The starting design is an antibody Fv that sits against a bacterial Imm33-like domain-containing protein, mainly through its heavy-chain loops.

Target sequence: MNTVTAQIALCQQYGAAYVPSNEQLKVGLSRSVAEGVRPIHGVRYAPEADTTGWYIWAGEFSLADDFFQPVHLAHLTAWAPQVQPYLGLGPGWRFILDPEEDYVDVWFDDSLGVLT

Starting design: VH: QVQLVESGGGVVRPGRSLRLSCAASGFRISYYRTNWVRQAPGKGLEWVAYISIDGNTIYYRDSVKGRFTISRDDSKNTLYLQMNSLRTEDTAVYYCARNDVIIVPGGRASDLITVWGLGTTVTVSS VL: DIVMTQSPLSLSVTPGEPASISCRSSQSLLYKNGLNFLDWYLQKPGHSPQLLIYLASNRASGVPDRFSGSGSGTEYTLKISRVEAEDVGVYYCMQNLQFPLTFGQGTKLEIK

Predicted starting complex, target first:
Amino acid sequence: MNTVTAQIALCQQYGAAYVPSNEQLKVGLSRSVAEGVRPIHGVRYAPEADTTGWYIWAGEFSLADDFFQPVHLAHLTAWAPQVQPYLGLGPGWRFILDPEEDYVDVWFDDSLGVLT
Amino acid sequence: QVQLVESGGGVVRPGRSLRLSCAASGFRISYYRTNWVRQAPGKGLEWVAYISIDGNTIYYRDSVKGRFTISRDDSKNTLYLQMNSLRTEDTAVYYCARNDVIIVPGGRASDLITVWGLGTTVTVSS
Amino acid sequence: DIVMTQSPLSLSVTPGEPASISCRSSQSLLYKNGLNFLDWYLQKPGHSPQLLIYLASNRASGVPDRFSGSGSGTEYTLKISRVEAEDVGVYYCMQNLQFPLTFGQGTKLEIK
């Protein structure tokens, strides 16, 4: 239905608390997402310095200094609307999406060290 | 739930070939960078080979280059190591290993080995 | 190739006492982004290796806080503040800066 309702429902599906992503805050986004590369990966850390805590990339990771660009949430959802229902997952949650393969994997990753 | 299980090890004479398989479960092998790492009896860990997500970047340790081939069959969710012209010094337990991207504050990251298989034993003796 | 040198190669520790393992690299592992590409693995007897510490100082999932890593450049240290029986095994440092990836020789930790 609306964005918030979809996010809450998805969190309930995975047994996750709903942690909204403020549209005025930023995500770390790789250019490859905007270029349509798949799969799309997402990882959420604790929000800091006016970020949502989300880092989103597609395909190969790179150590390039500009690999993650700070962008407003709206740009992510314009380029990859498929991620929008997952953006209510809290810190420590991860996903991999490949819409063309009808693939979804969502999990809590306690290795991130931010979650106690 | 995330698991890697190697198979195809055995006892062979020098100069022969073996093909190792690494069956992945709980994730798609094609979404991750993967490696083979070996351990000779009573010895330390030794990296052998690497393949990128798109399969276009492959590295080998010098001592196996030209003899070993890493490959992946995405439809079977399986990583392979084809080992030709085997030598006694190739005797080891062979592990497949999966990388993952870990991000630290400030958007800096590393792609490192986070998951190891159970291992399969290769013995090359005359 | 980057050579990784561990010391000691073996240590025997009374339970409850600290342990310290050093790892030296032949080249700096400090990347231009400020990260040190040095990871630590533990191989318990009869098991596959498992990640302990990544990027010199970060504990992996499920690793107790008695484990800590430090260092930069060419010198790195793994410390166990109070050794427990479950800590027995062989500890490896590995550089993840460039191919070929290379491990230290390993440090076998035993209980006295």

Binder residues are marked HC (heavy chain) or LC (light chain), and numbering is sequential along each chain. CDR-H1 reaches target Glu60, Asp98 and Glu101, while CDR-H2 also meets Glu60. CDR-H3 lies across an aromatic patch formed by target Tyr45, Tyr55, Trp57, Phe61 and Phe68. The light chain touches target Leu63 and Asp110.

Nothing here is measured in a lab: all structures and outcomes are computed predictions. Each candidate is made from, and compared with, the template, meaning the best design so far.

## Candidate 1

What happens with HC R33Y + LC Y31D?

Prediction: Computed binding goes down sharply. In the template, HC Arg33 forms a salt bridge with target Glu60 and a hydrogen bond to the backbone of target Phe61, while LC Tyr31 rests on target Leu63. The edits remove a positive charge and put an acid beside a hydrophobic residue. Either could hurt, but the candidate cannot be placed reliably, so its contacts are unknown.

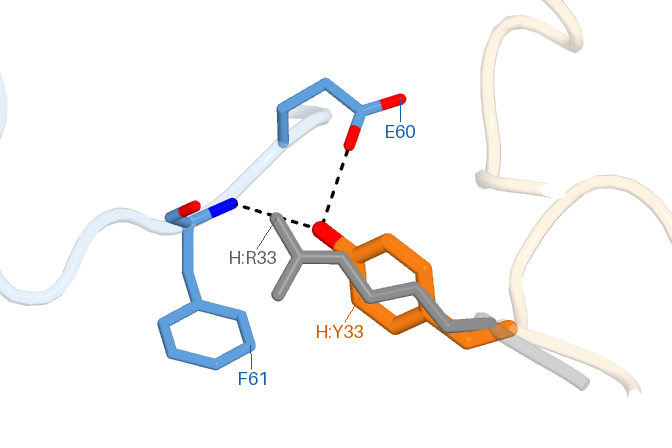
HC R33Y beside target Glu60 and Phe61, with the old side chain gray, the new one orange and target residues blue. The close-ups each come from a single predicted structure, whose polar contacts are dashed; some don't hold up in repeat predictions, and the text doesn't count them.

## Candidate 2

How does HC R28D + HC I103M fare?

Prediction: Computed binding drops a long way. HC Arg28 pairs with target Glu101, which an aspartate would probably repel. HC Ile103 fits into the aromatic patch, where flexible methionine may sit differently. No dependable pose emerges, and the two effects cannot be separated.

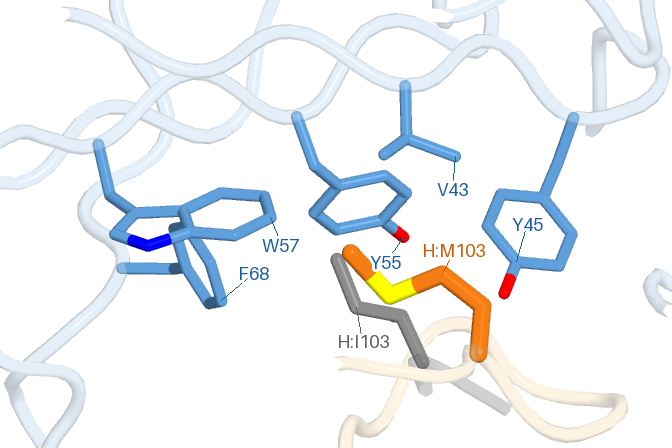
HC I103M, laid onto the template's pose, among target Val43, Tyr45, Tyr55, Trp57 and Phe68.

## Candidate 3

What does HC I102W do?

Prediction: Computed binding goes down. HC Ile102 only grazes target Tyr45, whereas tryptophan lies against target Asp109, Ser111 and Leu112. HC Arg33 also gains packing on target Phe61. Added contacts do not explain a decline, though covering an aspartate without balancing its charge may be costly.

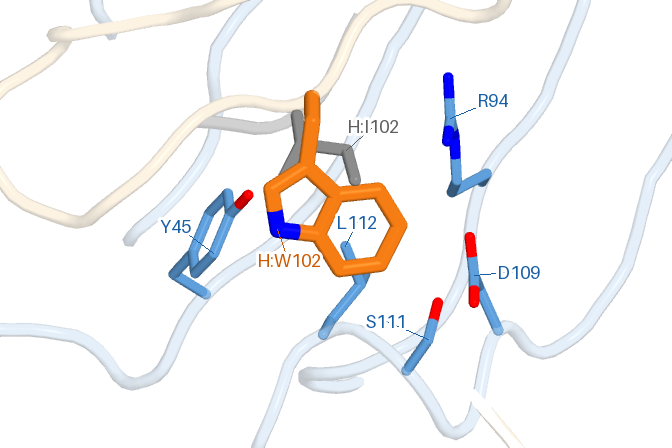
HC I102W with target Tyr45, Arg94, Asp109, Ser111 and Leu112.

## Candidate 4

What follows from HC Y31W + HC I103V?

Prediction: The pair sends computed binding down. HC Trp31 keeps tyrosine's packing on target Pro39, Ile96, Asp98 and Tyr103 but loses its hydrogen bond to Asp98. The shorter HC Val103 trades target Trp57 for Val43. Elsewhere, HC Tyr32 leaves target Ile96 and HC Asp111 meets target Phe61. Either edit could be responsible.

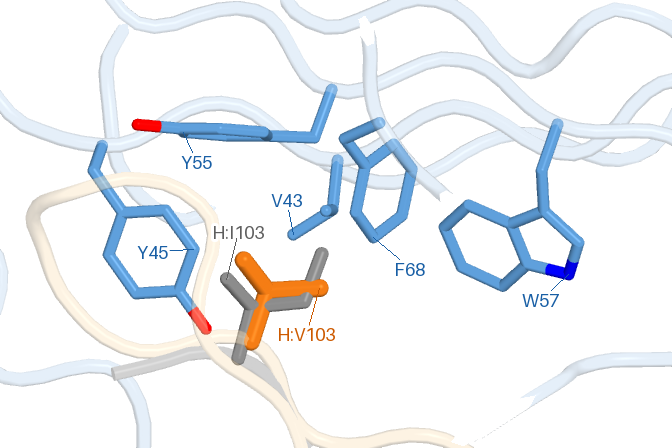
HC I103V among target Val43, Tyr45, Tyr55, Trp57 and Phe68.

## Candidate 5

What is the effect of HC S52H + HC I53H?

Prediction: Computed binding falls steeply. In the template, HC Ser52 brushes target Glu60, and HC Ile53 packs against that glutamate and hydrogen-bonds to it through the backbone. Two rings may crowd this spot, although there is no trustworthy pose to confirm it.

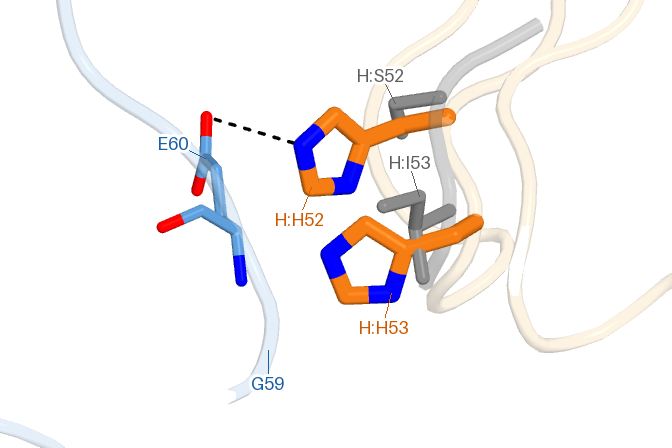
HC S52H + HC I53H beside target Gly59 and Glu60.

## Candidate 6

How does HC R33L + HC V101W compare?

Prediction: Computed binding goes far down. Leucine cannot reproduce the salt bridge from HC Arg33 to target Glu60, and tryptophan may be too large where HC Val101 meets target Trp57 and Phe61. Both are inferences, since the candidate's placement is uncertain.

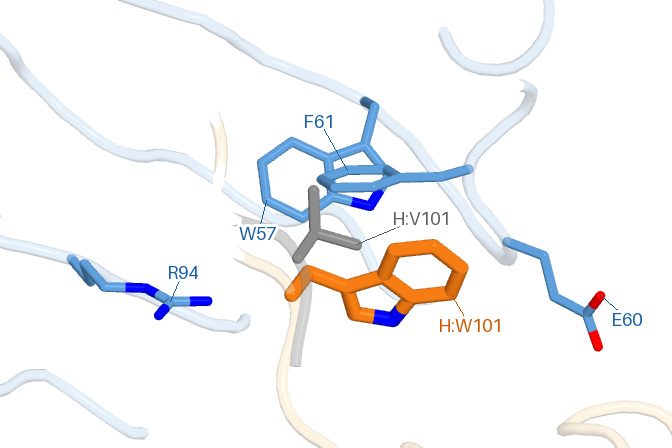
HC V101W with target Trp57, Glu60, Phe61 and Arg94.

## Candidate 7

What happens with HC I53M + HC I102K?

Prediction: Computed binding goes up. HC Met53 keeps the contacts with target Glu60 and extends to target Pro39 and Gly59. HC Lys102 replaces a marginal contact with a salt bridge to target Asp109 and a hydrogen bond to target Ser111, polar partners that plausibly suit lysine better than isoleucine or tryptophan. HC Ile103 loses target Phe68. Neither edit can be credited alone, and both enter the template.

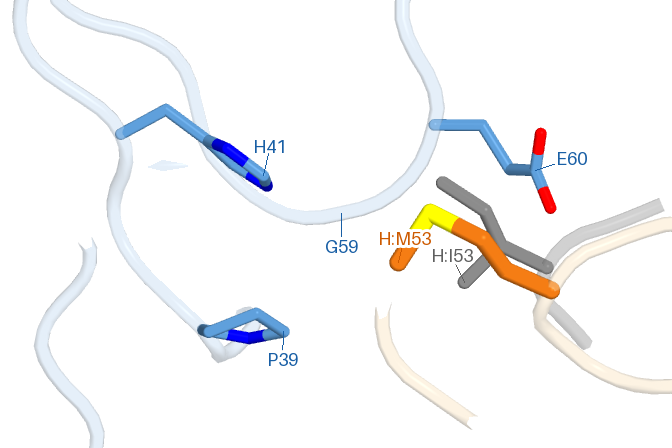
HC I53M with target Pro39, His41, Gly59 and Glu60.

## Candidate 8

What does HC R33Y do alone?

Prediction: It takes computed binding down sharply. No reliable pose is found, even with LC Tyr31 intact. The likely cause is that neutral tyrosine cannot replace arginine's charge pairing with target Glu60.

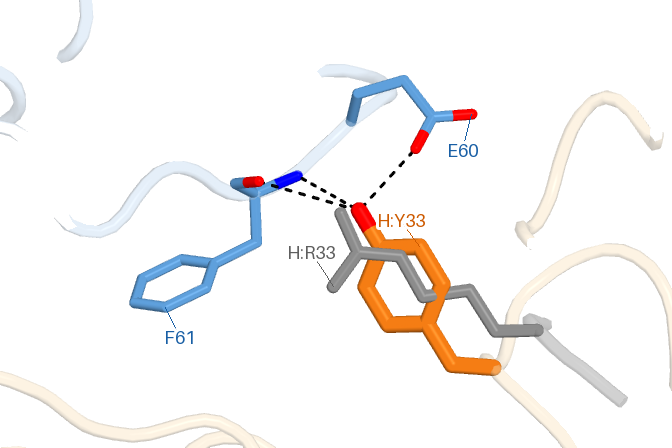
HC R33Y beside target Glu60 and Phe61.

## Candidate 9

How does HC R28L fare?

Prediction: Computed binding goes down by a wide margin. Leucine still lies against target Tyr103, as arginine does, but the salt bridge to target Glu101 disappears. This suggests that packing alone is not enough here.

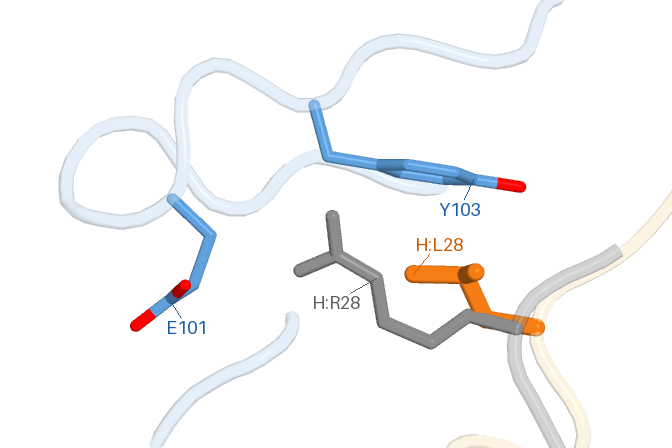
HC R28L beside target Glu101 and Tyr103.

## Candidate 10

What follows from LC S61G?

Prediction: Computed binding is about unchanged. Serine's hydrogen bond to target Asp110 is lost, and glycine only skims target Asp110 and Ser111. The bond seems to contribute little, perhaps because water can substitute. The template keeps serine.

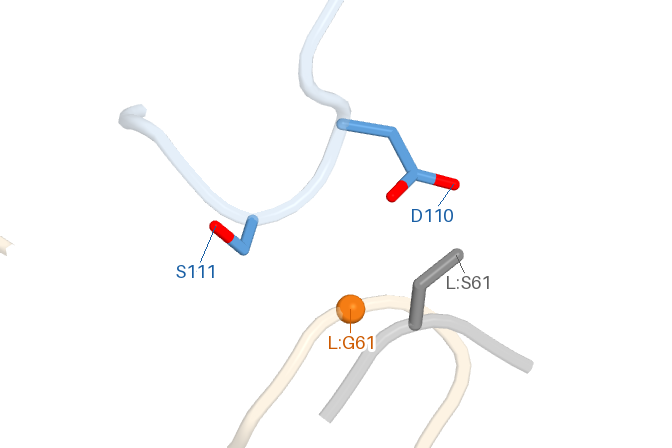
LC S61G beside target Asp110 and Ser111.

## Candidate 11

What is the effect of HC R28N + HC R33W?

Prediction: Computed binding drops heavily. Neutral residues replace the arginines that pair with target Glu101 and Glu60. The new contacts cannot be modelled with confidence, but the result agrees with the single edits at both positions.

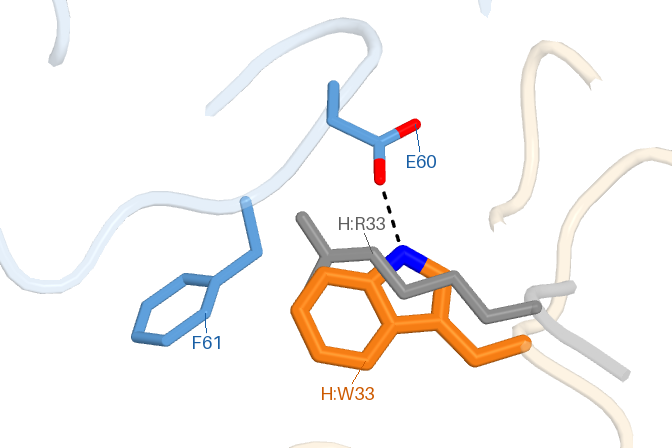
HC R33W beside target Glu60 and Phe61.

## Candidate 12

How does HC A109G compare?

Prediction: This edit moves computed binding up. Alanine's methyl group rests on target Phe61, whereas glycine hardly reaches it, and HC Ile103 now packs against that ring. Removing the methyl may let the loop settle differently. The contacts explain this only partly, since HC Asp54 loses its backbone hydrogen bond to target Glu60 and HC Asp111 comes near the same acid. The edit joins the template.

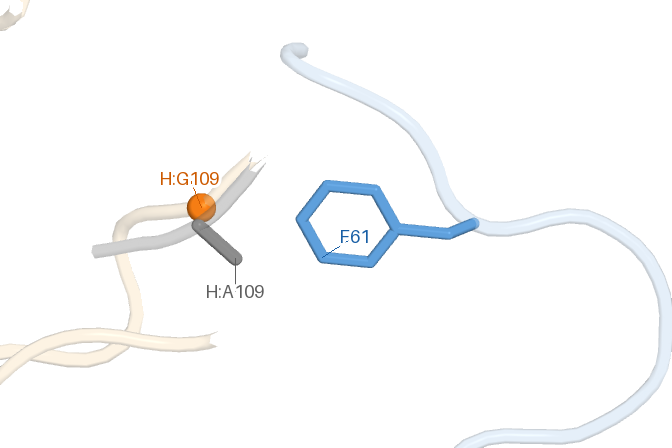
HC A109G beside target Phe61.

## Candidate 13

What does HC R33Y do on this template?

Prediction: Once more, computed binding goes far down. This time tyrosine has a defined pose, packing on target Glu60 and hydrogen-bonding to it and to the backbone of target Phe61. HC Ile103 loses target Val43, and HC Asp111 moves away from Glu60. Hydrogen bonds apparently cannot stand in for the salt bridge.

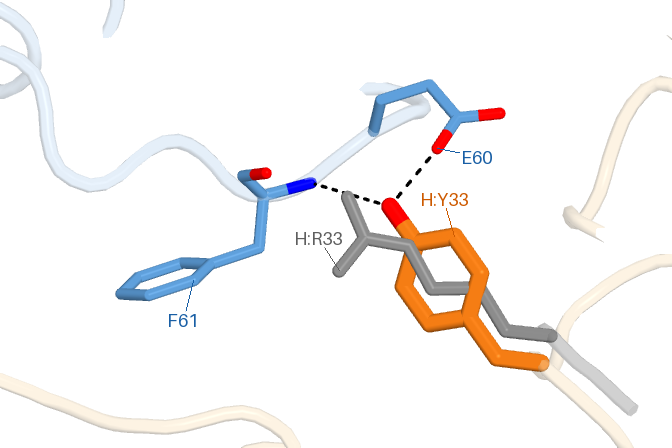
HC R33Y with target Glu60 and Phe61.

## Candidate 14

What happens with HC D100R?

Prediction: Computed binding falls sharply. HC Asp100 forms a salt bridge with target Arg94, despite lying near target Asp109. Arginine packs against target Arg94 and Trp107 but puts two positive charges together. LC Tyr54 also loses a hydrogen bond to the backbone of target Ser111. The charge reversal probably outweighs the gains, which include HC Val104 touching target Leu115.

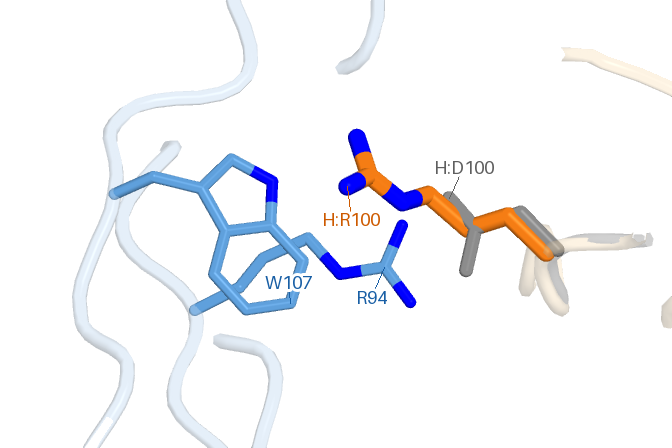
HC D100R beside target Arg94 and Trp107.

## Candidate 15

How does LC S61G fare on this template?

Prediction: Computed binding holds roughly level. The hydrogen bond to target Asp110 again gives way to faint contact at little apparent cost, and the edit is not kept.

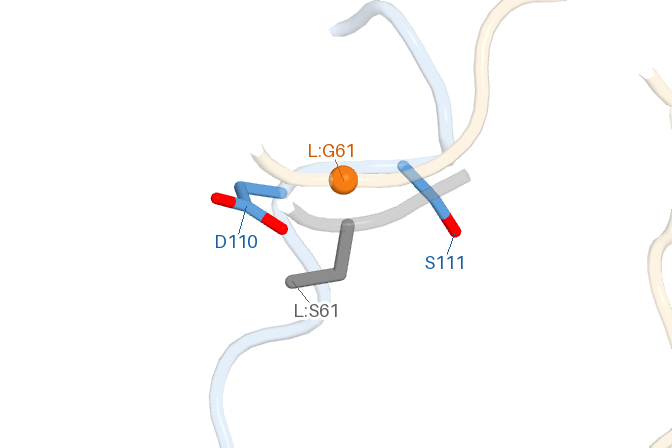
LC S61G with target Asp110 and Ser111.

## What the target wants

The best design is candidate 12, carrying HC I53M + HC I102K + HC A109G. Its computed binding is far above that of the start, and its interface is predicted with confidence.

Final design: VH: QVQLVESGGGVVRPGRSLRLSCAASGFRISYYRTNWVRQAPGKGLEWVAYISMDGNTIYYRDSVKGRFTISRDDSKNTLYLQMNSLRTEDTAVYYCARNDVKIVPGGRGSDLITVWGLGTTVTVSS VL: DIVMTQSPLSLSVTPGEPASISCRSSQSLLYKNGLNFLDWYLQKPGHSPQLLIYLASNRASGVPDRFSGSGSGTEYTLKISRVEAEDVGVYYCMQNLQFPLTFGQGTKLEIK

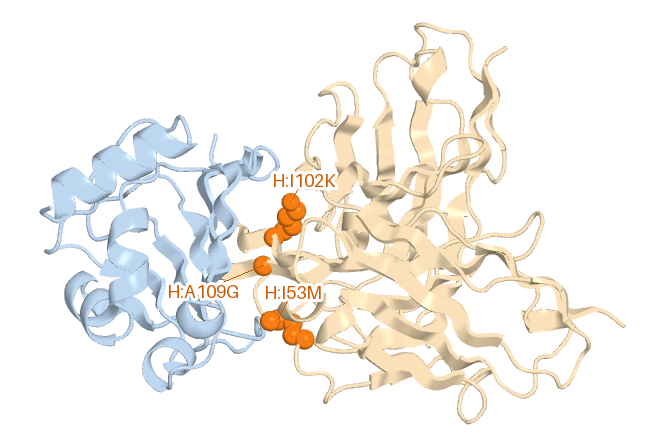
The final complex, with the target pale blue, the binder pale orange and side chains that differ from the start as orange spheres.

The predictions favor matched charges around a hydrophobic core. The clearest preferences are HC Arg33 for target Glu60, HC Arg28 for target Glu101 and HC Asp100 for target Arg94. HC Val101 and HC Ile103 supply branched aliphatic side chains to the aromatic patch, and HC Tyr31 offers target Asp98 a hydrogen bond, though these three positions are tested only in paired edits.

The predictions also favor glycine at HC 109 and, as a pair, methionine at HC 53 with lysine at HC 102. LC 61 accepts serine or glycine. They argue against neutralizing or reversing the three main salt bridges, against tryptophan at HC 102 and, less certainly, against bulky rings at HC 52, 53 and 101.